Side-chain replacements in a nanobody designed against SdhE

The target is the FAD assembly factor SdhE from Gammaproteobacteria: MNSLDPTALRRIKWRCRRGMLELDMMLQSFFEQRFENLDCQQQQMFTRLLDYPDQSLLEWLSGAPIDADKDVRDIVEQLRHFSSAGA

The starting nanobody, numbered sequentially along its chain, is: EVQLQASGGGFVQPGGSLRLSCAASGATISTKPMGWFRQAPGKEREFVSAILPGSPDMHYYADSVKGRFTISRDNSKNTVYLQMNSLRAEDTATYYCAWLKGFFLGDSNLYWGQGTQVTVSS

Structure prediction before any mutation:
């Protein structure tokens, strides 16, 4: 059961705006379609991912090796799955 | 097999309008990120516009077309549209409808339909 107040959700939504078209589309789409269905730990990991530089996010989401801890790697894998699956 | 059929291109004078259509078969587009790209002779394909599923749907445009082009989707017809207003000579290109299956993070993440020619000339 995952519950965030509306203010927290608006802040996270705002942070998905990176000013780079590819990242904006991916992050905003994932937030809109999947974020509220994530458990609390996964939501925290996504939020921490948003602290990374745009270049790191772009490279990882484009398929580059993920040079980061397990929590970051796990959430990047979920984003890659979201983008590739139509699943 | 997914098939995307782009249509609606033609000849138009500067300042004119055209509406492009992209009908999809073999898959439902209501849950898919869809977009338009264009390619002029001797140039690389470039992004034009995208519509992504959301509540409401999210719309994205290249800077060169903002305010002039509008992307939309009719899920009951499984069709994406591109309304192109205030057309200019530099909009002349073959326009392609695409499924952005990897949010075009890499060319291999796009699935293309056949293009439709748009020519803007006096």

All structures and effects on binding described here come from computation, with no experiment behind them.

The first variant has leucine in place of Phe104 and isoleucine in place of Leu105, both in CDR3, and comes out behind the starting design in the prediction. Originally, Phe104 rests against the target's Leu21, Glu22 and Met25, and Leu105 against Glu22. Both replacements remain hydrophobic but change shape, and the variant cannot be placed reliably on the target.

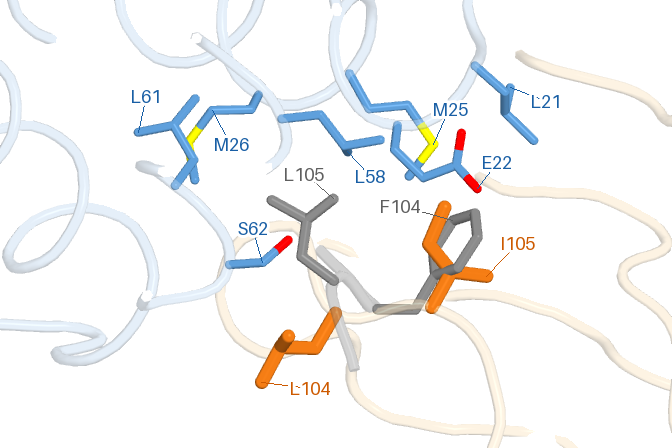
Leu104 and Ile105 are overlaid on the earlier pose near target Leu21, Glu22 and Met25, with old side chains gray, new ones orange and target residues blue. The close-ups each come from a single predicted structure, whose polar contacts are dashed; the discussion ignores those that don't recur across predictions.

Leucine in place of Phe104, now with threonine in place of Gly106, improves predicted binding. Leu104 lies against the target's Glu22 and Ser62, while neighboring Leu105 gains contact with target Met25 and a backbone hydrogen bond to Glu22. Thr106 makes no lasting contact, so the loop may simply be settling better, though neither replacement can be credited alone. This variant becomes the parent sequence.

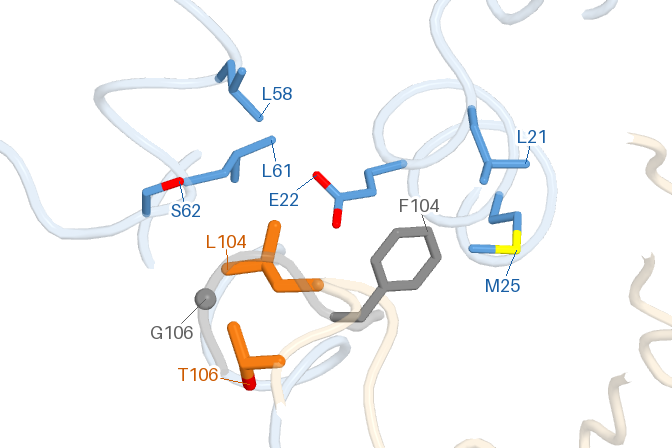
Leu104 and Thr106 are shown with target Leu21, Glu22, Met25 and Ser62.

With methionine in place of Ala50 in CDR2 and asparagine in place of Phe103 in CDR3, the design is a far poorer predicted binder. In the parent, Ala50 only grazes target Met25, but Phe103 covers the target's Met25, Met26, Ser29, Phe82 and Ser83. No dependable binding mode emerges, plausibly because a small amide cannot cover that largely hydrophobic patch.

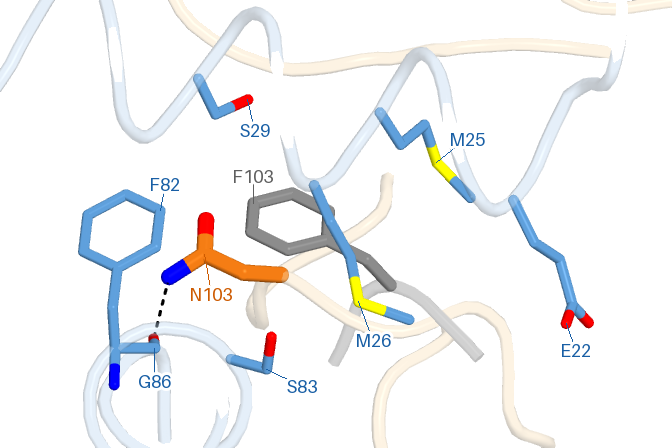
Asn103 is shown with target Met25, Met26, Ser29 and Phe82.

Arginine in place of Phe103 and tyrosine in place of Leu104 underperform badly in silico, leaving the complex uncertain. Arginine puts a charge where the phenyl ring meets the target's methionines, and tyrosine adds bulk beside target Glu22 and Ser62. Either could be responsible.

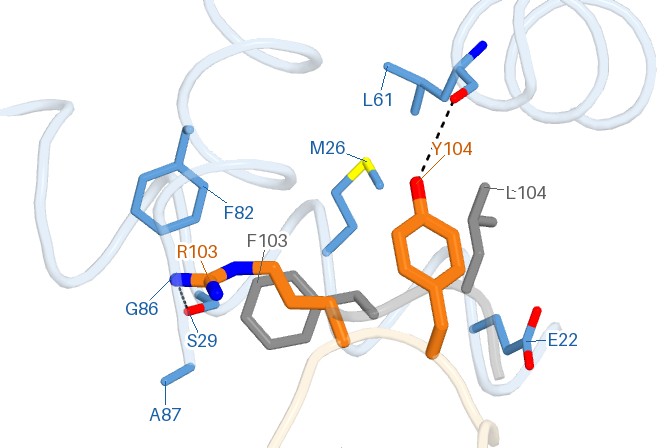
Arg103 and Tyr104 are shown with target Glu22, Met26, Leu61 and Phe82.

A variant with arginine in place of Gly54 in CDR2 and isoleucine in place of Leu100 in CDR3 is far inferior by the score. The parent's Gly54 just brushes target Glu32, and its Leu100 leans on target Met25. Arginine could in principle pair with the glutamate, but no trustworthy pose supports this, and the loop may not accommodate its bulk.

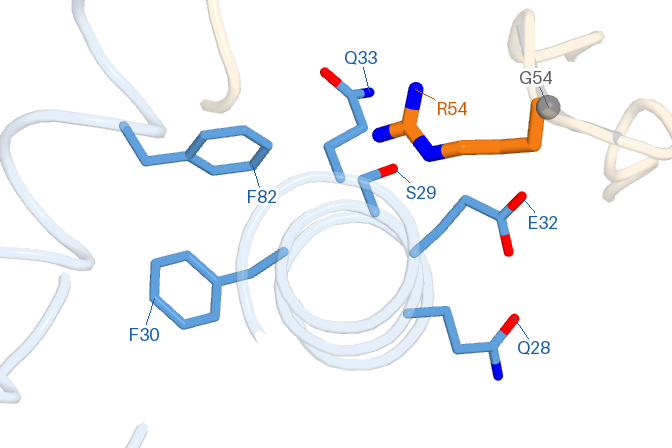
Arg54 is overlaid on the earlier pose near target Ser29, Glu32 and Gln33.

Predicted binding is greatly reduced by glutamate in place of Gly102 and tyrosine in place of Leu105. Gly102 sits at the edge of target Ser83, while Leu105 supplies the backbone hydrogen bond to target Glu22 and side-chain contact there and at Met25. The variant's position is unresolved, and either larger side chain might unseat CDR3.

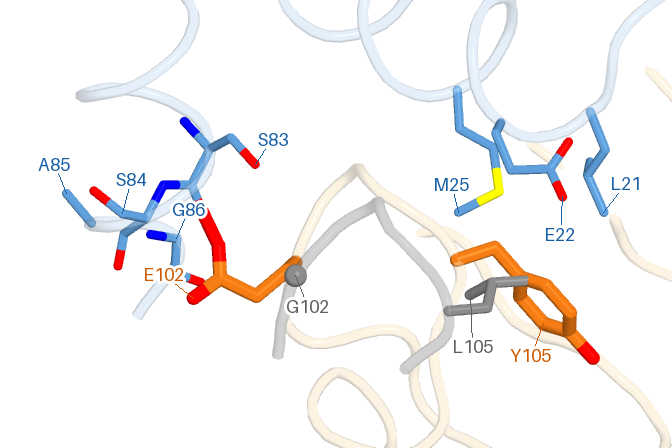
Glu102 and Tyr105 are shown with target Leu21, Glu22, Met25 and Ser83.

Serine in place of Leu52 in CDR2, together with histidine in place of Leu105, comes out far behind in the prediction. Both leucines touch target Met25 in the parent. Making them polar probably strips hydrophobic cover from that methionine, although no reliable structure is available to confirm it.

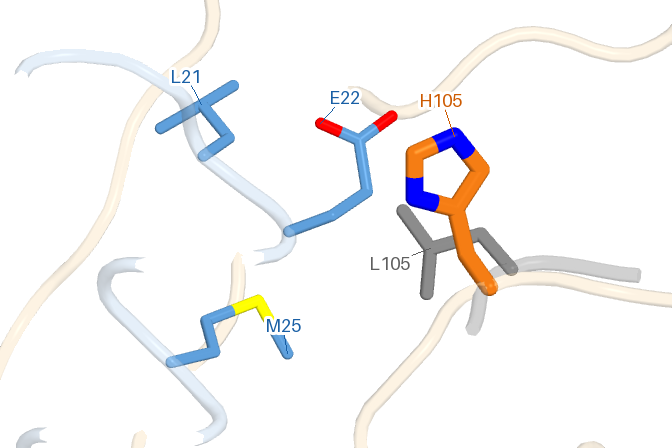
His105 is shown with target Leu21, Glu22 and Met25.

Serine in place of Gly54 and proline in place of Thr106 give a poorer predicted binder with no settled orientation. Gly54 hardly reaches target Glu32 and Thr106 has no regular partner, so lost contacts explain little. Both replacements restrict the backbone and could alter loop shape.

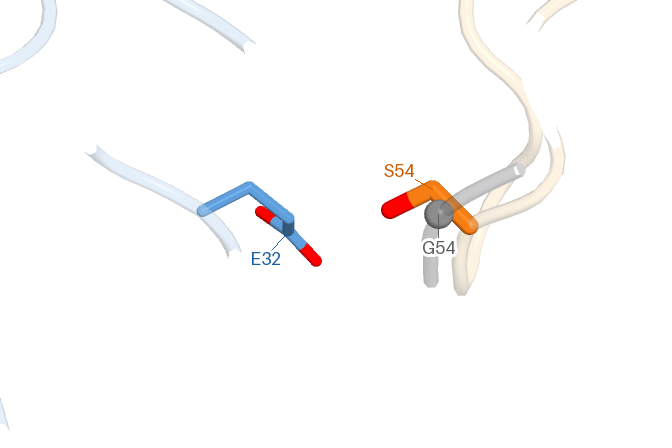
Ser54 is overlaid on the earlier pose near target Glu32.

With lysine in place of Leu52 and threonine in place of Met58, both in CDR2, the design falls far below the parent by the score and cannot be positioned with confidence. Lysine brings a charge to the contact with target Met25. Threonine may be too short to lie along target Gln28 and Glu32 as the binder's methionine does.

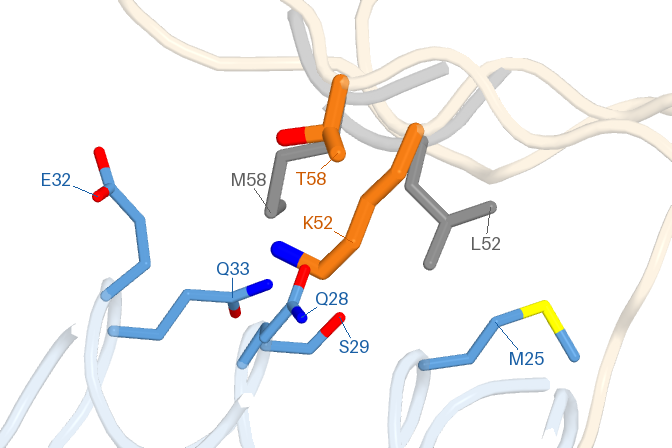
Lys52 and Thr58 are overlaid on the earlier pose near target Met25, Gln28 and Glu32.

The variant with tyrosine in place of Gly54 and histidine in place of Phe103 underperforms in silico. Histidine keeps a flat ring, but a smaller and more polar one, which may suit target Met26 and Phe82 less well. Tyrosine meanwhile adds bulk near target Glu32. The pose is too uncertain to separate these effects.

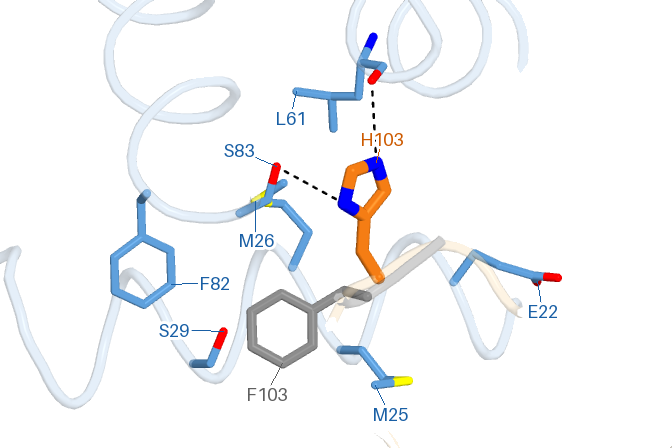
His103 is shown with target Met25, Met26 and Phe82.

Tyrosine in place of Ala50 and histidine in place of Leu104 sharply reduce predicted binding, and no convincing complex results. A large ring may not fit where alanine skims target Met25, and histidine changes the shape and polarity of the contact with target Glu22 and Ser62.

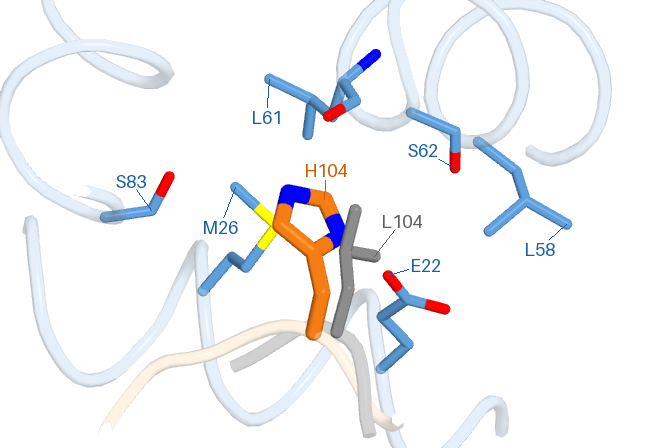
His104 is shown with target Glu22, Leu61 and Ser62.

Serine in place of Gly54, this time alone, is inferior by the score. The nanobody shifts, and Ser54 grazes target Arg17 and Gln28 instead of Glu32. Binder Pro33, Ala50 and Leu52 pick up target Met25, Leu21 and Asp24, respectively, but binder Met58 loses Gln28 and Glu32, and framework Tyr60 loses Met25. Even a small side chain here seems to disturb how CDR2 sits.

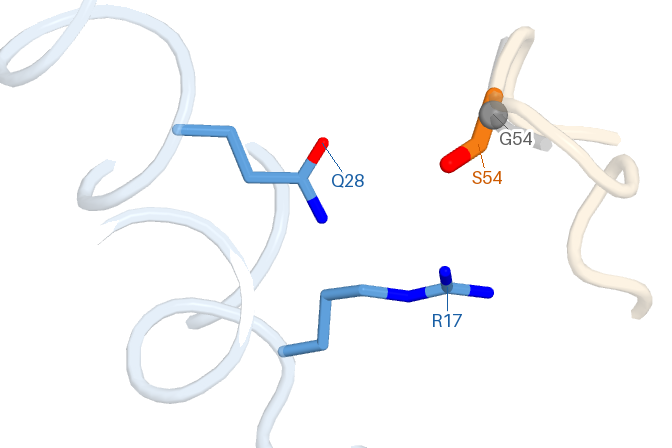
Ser54 is shown near target Arg17 and Gln28, with the old binder overlaid on the new pose.

Tryptophan in place of Pro33 in CDR1 comes out ahead in the prediction. The proline has no consistent contact, whereas the broad indole ring reaches the target's Met25 and Phe82. Binder Phe103 gives up those two residues and Ser29, and now lies against target Glu22, Leu23, Met26, Leu58 and Leu61. Binder Pro53 also gains a backbone hydrogen bond to target Gln33. Tryptophan appears to take over one hydrophobic patch and free the phenylalanine for another. It is carried into the parent sequence.

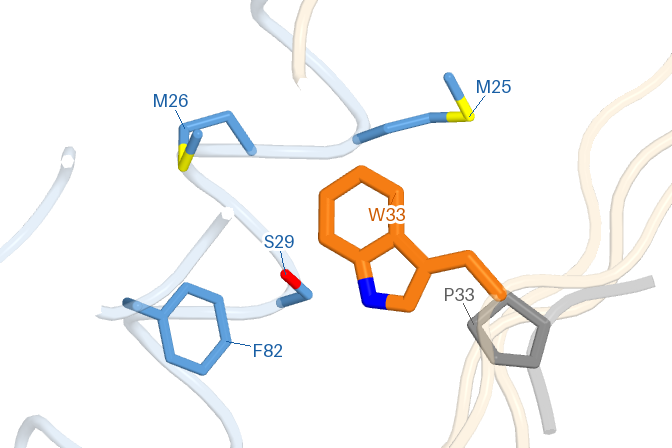
Trp33 is shown with target Met25, Met26, Ser29 and Phe82.

Tryptophan in place of Leu52 and glutamine in place of Phe103 make a much poorer predicted binder, without a credible pose. A second indole may crowd target Met25, and glutamine is a poor chemical match for the target leucines and methionine that surround Phe103.

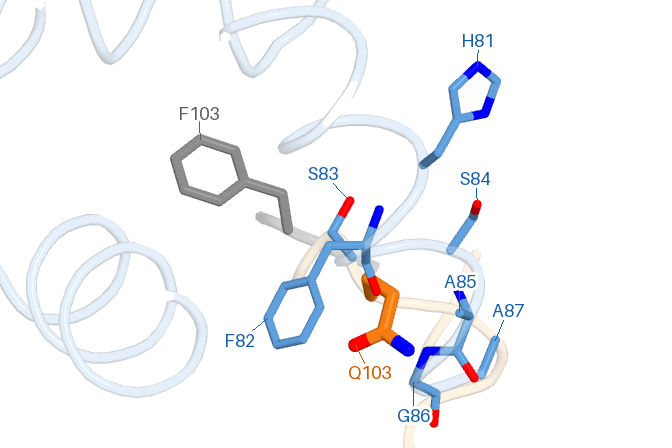
Gln103 is overlaid on the earlier pose near target Phe82, Ser83 and Gly86.

On its own, histidine in place of Leu105 greatly reduces predicted binding. The leucine lies against target Leu21, Glu22 and Met25, while histidine makes only a glancing contact with Ser62. Binder Leu100 also loses target Met25. The cost here belongs to one replacement, and suggests that leucine's nonpolar side chain helps hold CDR3 against the target helix.

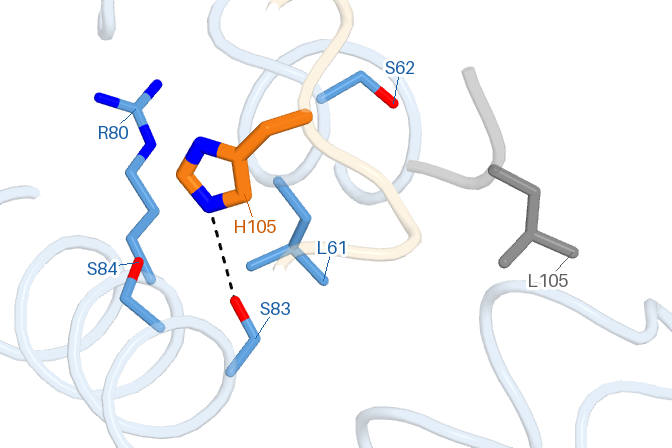
His105 is shown near target Leu61 and Ser62, with the old binder overlaid on the new pose.

Histidine in place of Met58 and histidine in place of Phe103 underperform by a wide margin in silico. The binding mode is unclear, but the first removes a flexible chain from target Gln28, Ser29 and Glu32, and the second makes the ring beside target Leu23, Met26, Leu58 and Leu61 more polar.

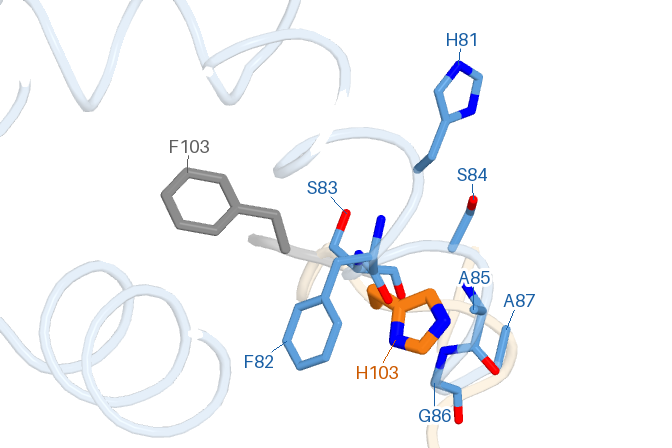
His103 is overlaid on the earlier pose near target Phe82, Ser83 and Gly86.

Leucine in place of Met58 with isoleucine in place of Leu100 is superior by the score. The binder's Leu58 keeps the contacts with target Gln28, Ser29 and Glu32. Ile100 only brushes target Met25 and Ala87, and binder Leu105 loses Met25. These contacts do not explain the gain, which cannot be assigned to either replacement, and both are kept.

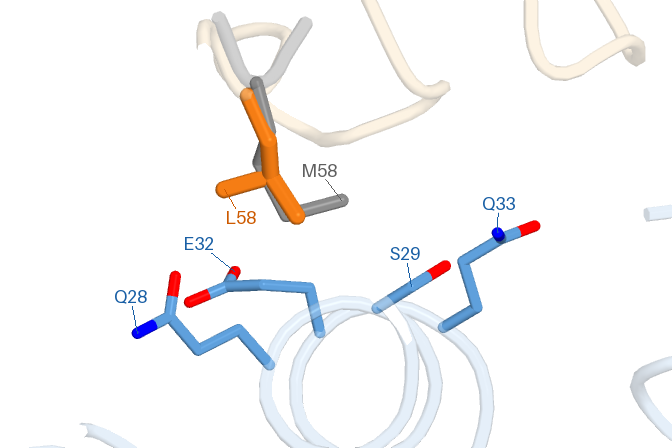
Binder Leu58 is shown with target Gln28, Ser29, Glu32 and Gln33.

This last variant is the best overall, carrying Trp33, Leu58, Ile100, Leu104 and Thr106. It is a far better predicted binder than the starting design, with a confidently modelled interface.

Its sequence is: EVQLQASGGGFVQPGGSLRLSCAASGATISTKWMGWFRQAPGKEREFVSAILPGSPDLHYYADSVKGRFTISRDNSKNTVYLQMNSLRAEDTATYYCAWIKGFLLTDSNLYWGQGTQVTVSS

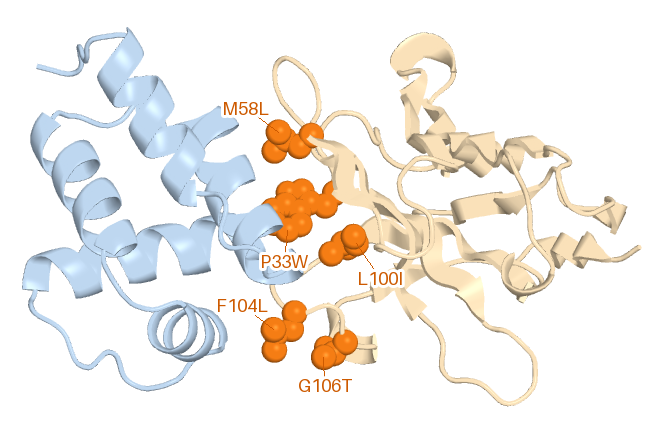
The final complex has the target in pale blue, the binder in pale orange and the side chains that differ from the start as orange spheres.

The predictions favor hydrophobic cover over the target's helical surface from Leu21 to Glu32, especially around Met25. Two aromatic binder residues share the work. Trp33 covers target Met25, Met26, Ser29 and Ala87 in the final model, and Phe103 meets target Glu22, Leu23, Met26, Leu58 and Leu61. Around them, leucine suits binder position 52 against Met25, position 105 against Leu21 and Glu22, and position 58 along Gln28, Ser29 and Glu32. The framework contributes too, with Phe47 on target Leu21 and Tyr60 across Leu21, Asp24, Met25 and Gln28, hydrogen bonding to the last. These framework residues stay untested.

The predictions also favor keeping glycine at binder position 54 and avoiding histidine at 105, both supported by single replacements. Polar or charged side chains at 103, departures from leucine at 52, larger residues at 50, and tyrosine or histidine at 104 all accompany poorer predicted binding, though only in paired replacements, so those cautions are less certain.